# Nanobody design against the 13 kDa ribonucleoprotein-associated protein

The target was the eukaryotic 13 kDa ribonucleoprotein-associated protein.

Target sequence: MSAQPNPKAFPLANAQLTNQILDLIQQAQHYKQLKKGANEATKTLNRGICEFIVMTADVEPIEIVLHLPLLCEDKNVPYVFLPSKTALGRACGVSRPVIAASVTTNEARELNAQIQAVKNEIEKLLI

Starting nanobody, numbered sequentially along the chain: QVQLQESGGGLVQPGGSLRLSCAASGRIPRSASDSWFRQAPGKEREFVAVAYRRSGRTFYADSVQGRFTVSRDDAKNTVYLQMNSLKPEDTAVYYCAIDVLLPGYRVKEYWGQGTQVTVSS

All structures and binding effects described here were predicted by computation, and none was measured experimentally.

## CDR2 and the surface around target E73

The short version for the first mutation, S55Y: likely no change in binding. In the binder's CDR2, S55 had rested against target E73 and hydrogen-bonded to it. Tyrosine gave up that bond but lay across both E73 and D74 of the target, so wider contact may have offset the loss. The starting design remained the baseline.

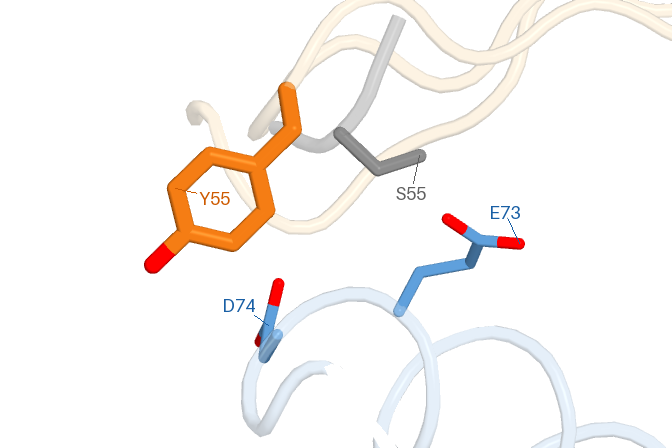
S55Y beside target E73 and D74, with the old side chain in gray, the new one in orange and target residues in blue. Here and below, any dashes link polar atoms that lie close in one sampled model; the text goes by what most predictions agree on, which may be fewer bonds.

In terms of predicted binding, F59Y made the nanobody superior to the baseline. This CDR2 ring kept its contacts with target P11, Y79 and L126 and also reached L125, while the added hydroxyl allowed hydrogen bonds to target E73 and Y79. Binder R57 gained a hydrogen bond to target N76. Tyrosine probably suited this partly polar patch better than phenylalanine did, and F59Y was carried forward.

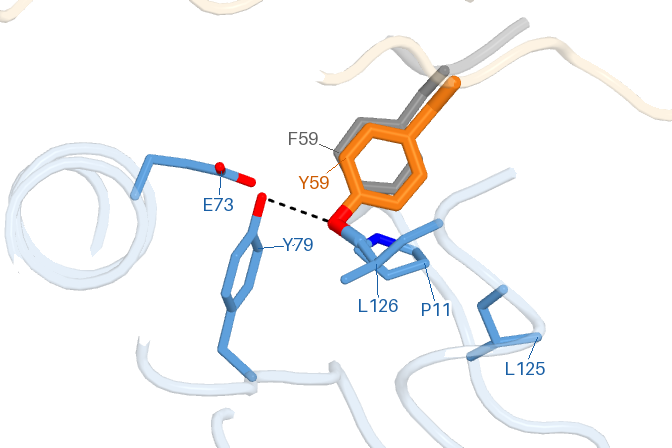
F59Y among target P11, E73, Y79, L125 and L126.

## CDR3 and CDR1 along the helix from target H67 to D74

Engineered into the baseline, L101V was predicted to loosen binding greatly. L101 in CDR3 had lain against target H67, L70 and L71, and the shorter valine no longer reached L71. Binder Y59 also lost its packing against target Y79 and L125. Hydrophobic character without leucine's reach was apparently insufficient, and the mutation was dropped.

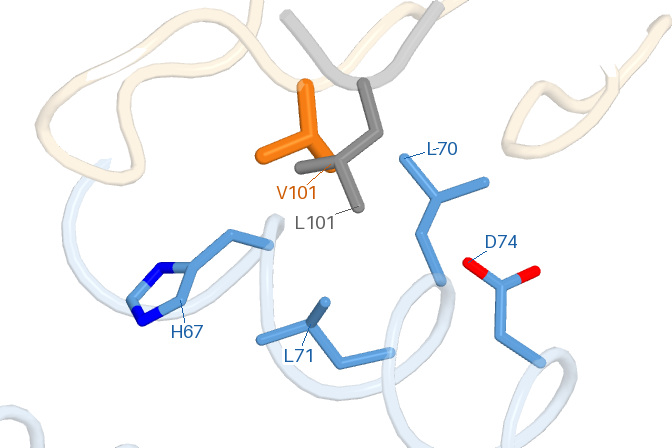
L101V with target H67, L70, L71 and D74.

The computed effect of L101N on binding, judged against the baseline, was a large reduction. The variant could not be placed reliably on the target, so its contacts were unknown. Asparagine is close to leucine in size, but its polar amide was presumably a poor partner for target L70 and L71. The binder kept L101.

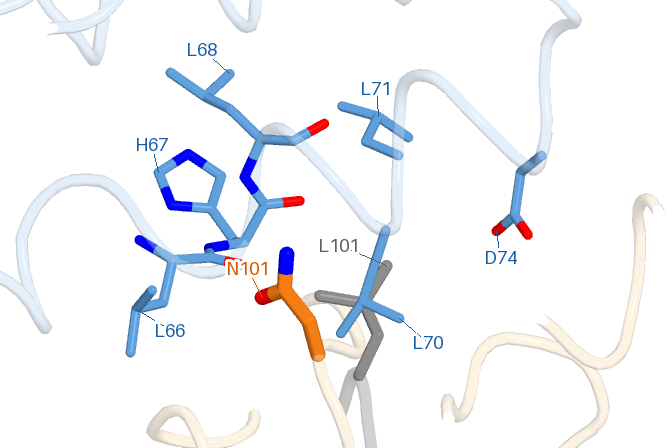
L101N laid onto the earlier design's pose, near target residues including H67, L70 and L71.

Variant Y105Q was classed as affinity-lowering in the predictions and was set aside. Y105 in CDR3 had touched target T42, H67 and L71 while hydrogen-bonding to N46. Glutamine stayed against T42 and H67, but lost L71 and bonded to H67 in place of N46. Binder Y59 also came away from target Y79. The new hydrogen bond seemed a poor substitute for the old one.

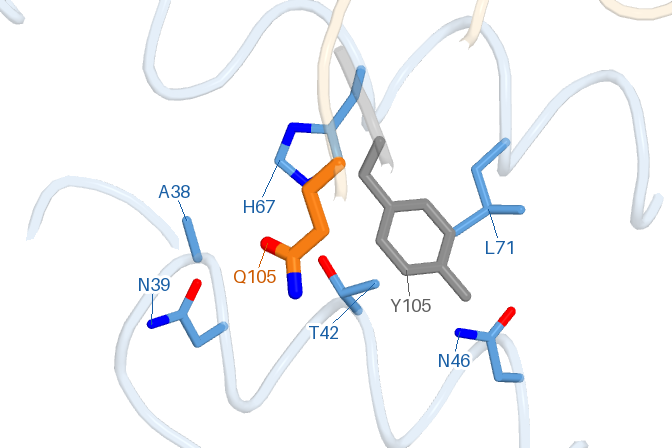
Y105Q with target residues including T42, N46, H67 and L71.

The short version for S31A: likely much worse binding. The hydroxyl of S31 in CDR1 had hydrogen-bonded to target D74, whereas alanine held no lasting contact. Packing also fell away between binder R54 and target D74, binder R57 and target L126, and binder Y59 and target L125. That pattern suggested the serine helped seat the neighbouring CDR2 loop, and S31 was retained.

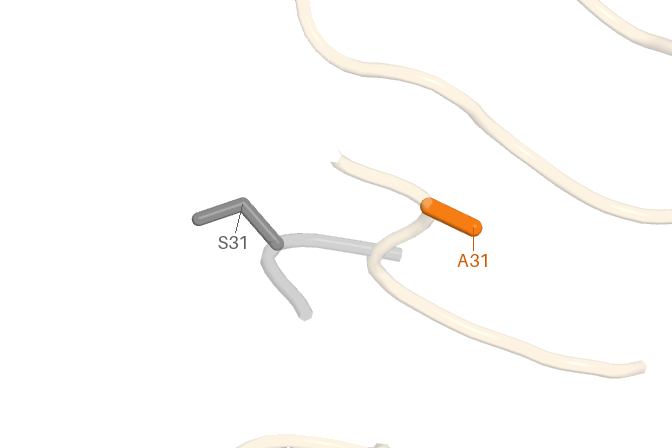
S31A with the old binder laid onto the new pose and no target residue close enough to be drawn.

For binding the target, D99Y was expected to put the nanobody ahead of the baseline. D99 in CDR3 had formed a salt bridge with target K8, while tyrosine only grazed K8 and L70. Binder Y59 settled against target E73 but lost Y79, binder R57 lost target L126, and binder E109 came near the like-charged target E63. These mixed changes did not explain the gain. D99Y joined F59Y in the baseline.

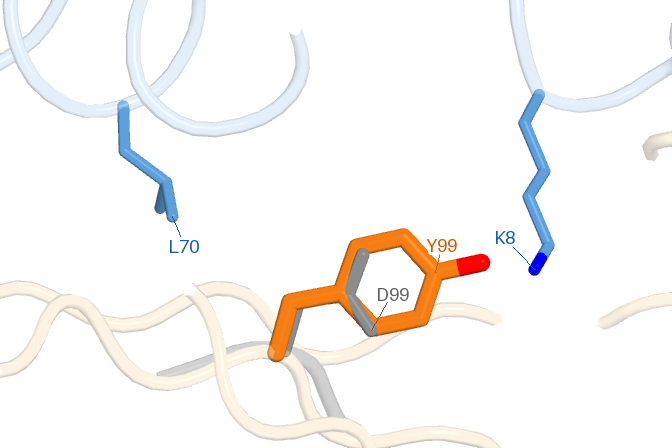
D99Y beside target K8 and L70.

Built into this new baseline, V107P sharply weakened modelled binding and was discarded. V107 in CDR3 had sat against target L66, H67 and L70, and no trustworthy arrangement of the complex emerged with proline. Because proline restricts the backbone and lacks an amide hydrogen, it may have distorted the loop that also carried binder L101 and Y105.

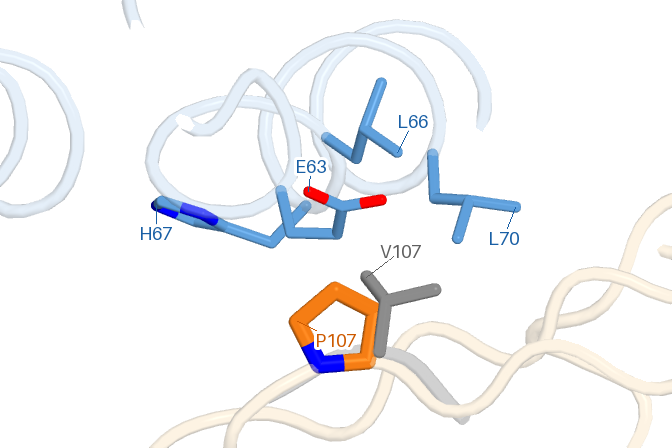
V107P laid onto the earlier design's pose, with target E63, L66, H67 and L70.

Judged against the baseline, the predicted effect of L101G was a steep drop in binding. The leucine had been covering target H67 and L70, and the glycine variant's position on the target was uncertain. Glycine removes the side chain and frees the backbone. Together with valine and asparagine, it pointed to a need for a nonpolar side chain of sufficient length, and L101 stayed.

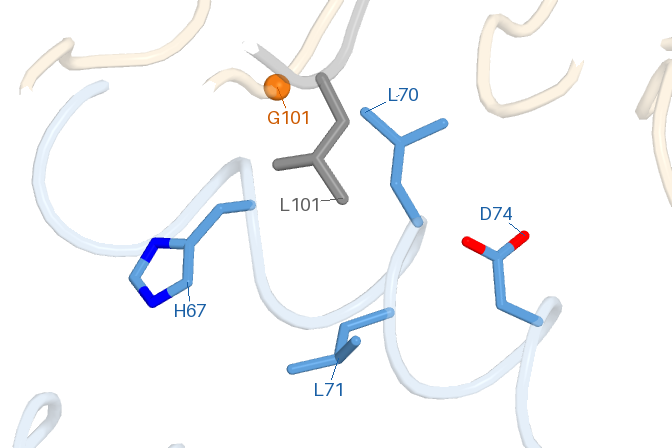
L101G superimposed on the earlier design's pose, with target H67, L70, L71 and D74.

Variant S33G was predicted to preserve affinity. Serine and glycine at this CDR1 position both merely brushed target L70, so the side chain probably contributed little. Binder R57 gained packing against target E73 and binder Y59 recovered its contacts with target Y79, with no evident benefit. The baseline was unchanged.

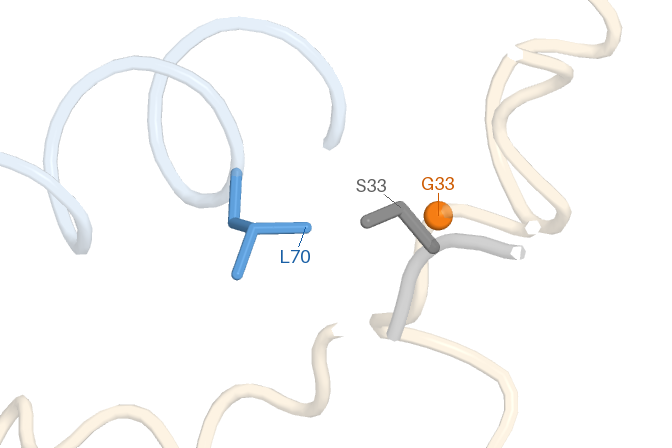
S33G next to target L70.

## CDR2 at the patch formed by target F10 and L126

In short, Y59L likely gave better binding. In the baseline, binder Y59 had contacted target F10, E73 and L126, with a hydrogen bond to E73. Leucine kept only the nonpolar partners, F10 and L126. Meanwhile binder R57 traded its hydrogen bond to target N76 for one to the backbone of target L126, and nestled against E73 and L126.

The tyrosine's hydrogen bond thus appeared dispensable, despite its earlier advantage over phenylalanine. The smaller leucine may have covered the hydrophobic patch while leaving R57 more room than a ring would. Y59L was carried forward alongside D99Y.

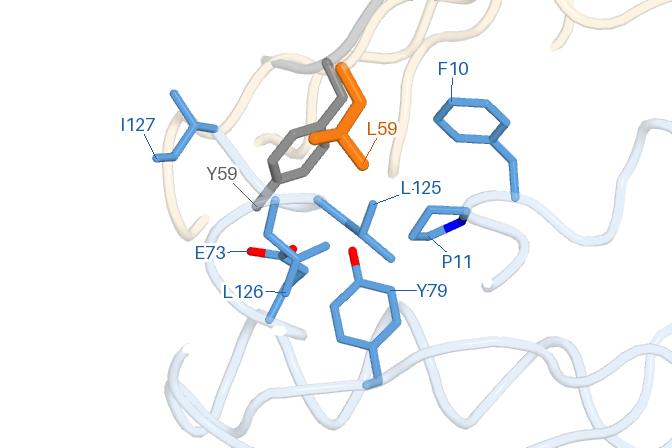
Y59L among target residues including F10, E73, Y79 and L126.

## CDR3 near target T42 and N46

In terms of expected binding, Y105D left the nanobody on par with the baseline and was not adopted. Aspartate lost the ring's contacts with target H67 and L71, and binder V107 slipped off target L66. However, the aspartate still touched target T42 and hydrogen-bonded to N46, suggesting that this bond mattered more than aromatic bulk.

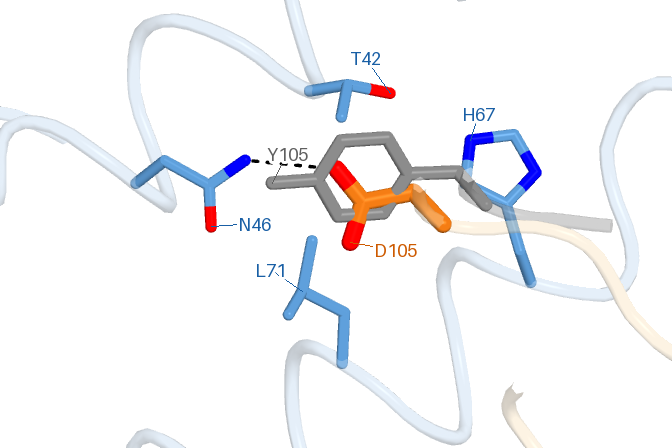
Y105D with target T42, N46, H67 and L71.

Introduced into the baseline, Y105I loosened predicted binding. Isoleucine touched only target H67, losing T42 and L71, and its side chain could not hydrogen-bond to N46. Tyrosine and aspartate had made that bond, while glutamine and isoleucine had not, which made it the simplest explanation for the results at this position. The binder kept Y105.

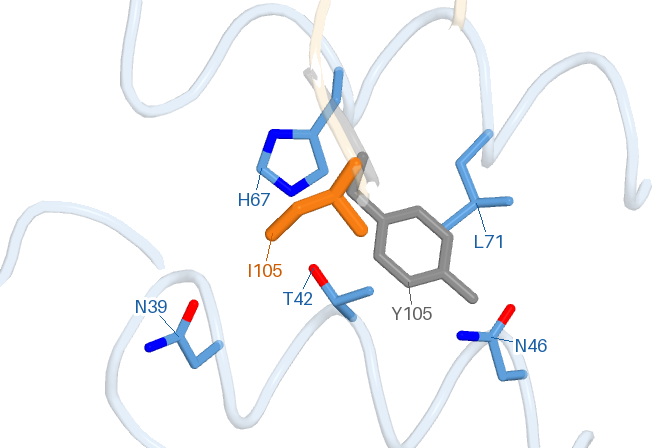
Y105I with target N39, T42, N46, H67 and L71.

## CDR2 and CDR3 around target L70, E73 and D74

The modelled effect of Y52M on binding, relative to the baseline, was neutral. Y52 in CDR2 had leaned on target L70 and E73, and methionine kept only E73. Nearby, binder V50 met target F10 and binder R54 met target E73. Binder S55 swapped its packing on E73 for a backbone hydrogen bond, while binder R57 lost its packing there and its bond to target L126. Gains and losses seemed to cancel, and Y52 was kept.

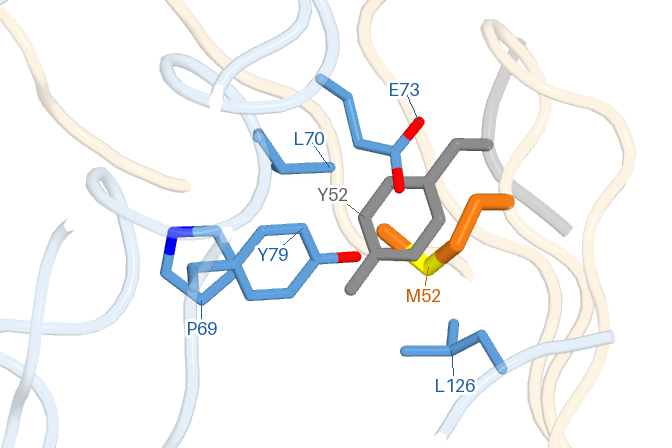
Y52M among target P69, L70, E73, Y79 and L126.

Variant Y99Q was computed to be affinity-preserving. Binder Y99 had only skimmed target K8, L66 and L70, and glutamine made a glancing contact with L70 alone. Since two quite different neutral residues fared alike, the earlier gain may have come from removing aspartate more than from adding a ring. Y99 remained in the baseline.

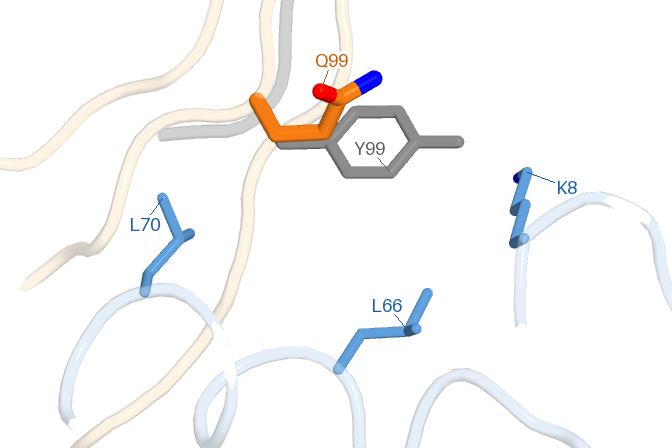
Y99Q near target K8, L66 and L70.

The short version for V107L: binding likely stayed the same. Leucine kept valine's contacts with target L66 and H67 but lost L70, and binder Y105 moved off target H67. This CDR3 position apparently tolerated a larger aliphatic residue that, unlike proline, left the backbone chemistry intact. V107 was retained.

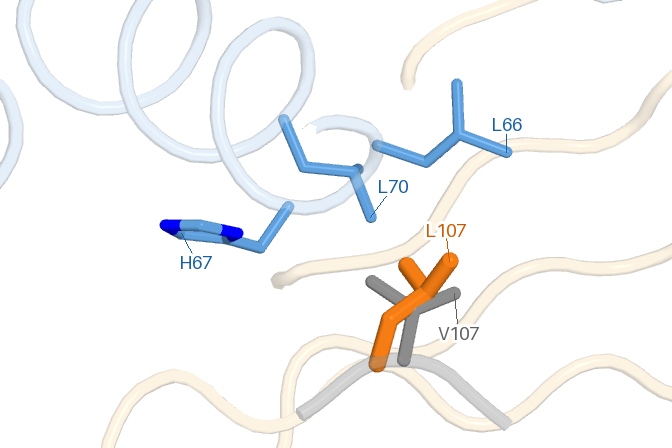
V107L against target L66, H67 and L70.

As for predicted binding, R54K left the nanobody level with the baseline. R54 in CDR2 had both rested on target D74 and formed a salt bridge with it, and lysine kept the contact without the bridge. That charge pair therefore seemed less important than the hydrogen bond from binder S31 to the same aspartate. The mutation was not taken forward.

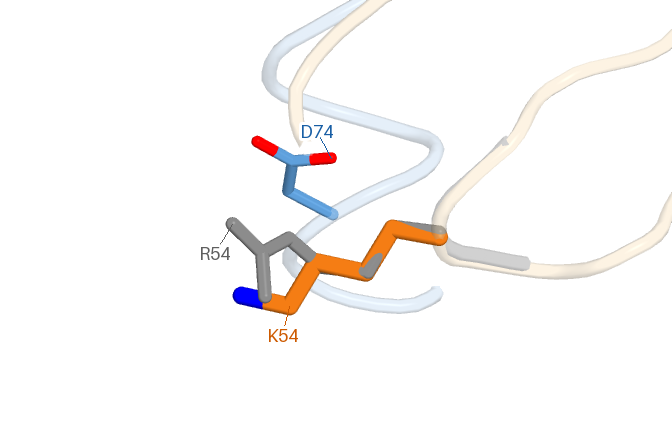
R54K beside target D74.

## The whole interface

The best design came from the Y59L round and differed from the start by F59L and D99Y. It was predicted to bind far better than the starting nanobody, and its interface was modelled with confidence.

Final sequence: QVQLQESGGGLVQPGGSLRLSCAASGRIPRSASDSWFRQAPGKEREFVAVAYRRSGRTLYADSVQGRFTVSRDDAKNTVYLQMNSLKPEDTAVYYCAIYVLLPGYRVKEYWGQGTQVTVSS

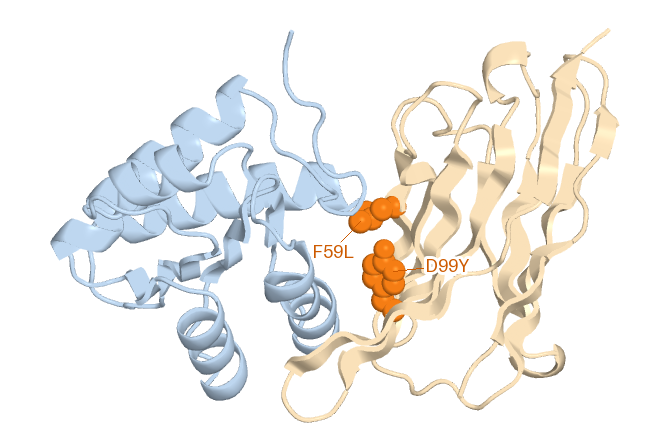
The final complex, with the target in pale blue, the binder in pale orange and side chains that differ from the start as orange spheres.

The predictions favored nonpolar coverage of the target helix around L66, H67 and L70. Binder position 101 was demanding, with leucine far ahead of valine, asparagine and glycine, while position 107 accepted valine or leucine. At binder position 59, they favored leucine against target F10 and L126, next to an R57 that reached target E73 and the L126 backbone.

They also favored specific hydrogen bonds: from binder S31 to target D74, and from tyrosine or aspartate at binder position 105 to target N46. Position 99 did better with neutral tyrosine than with aspartate, and glutamine served about as well. Binder positions 33, 52, 54 and 55 each tolerated the one replacement tried. For predicted binding, the changes to avoid were a shorter or polar residue at 101, proline at 107, loss of the hydroxyl at 31, and a side chain at 105 that gave up the bond to target N46.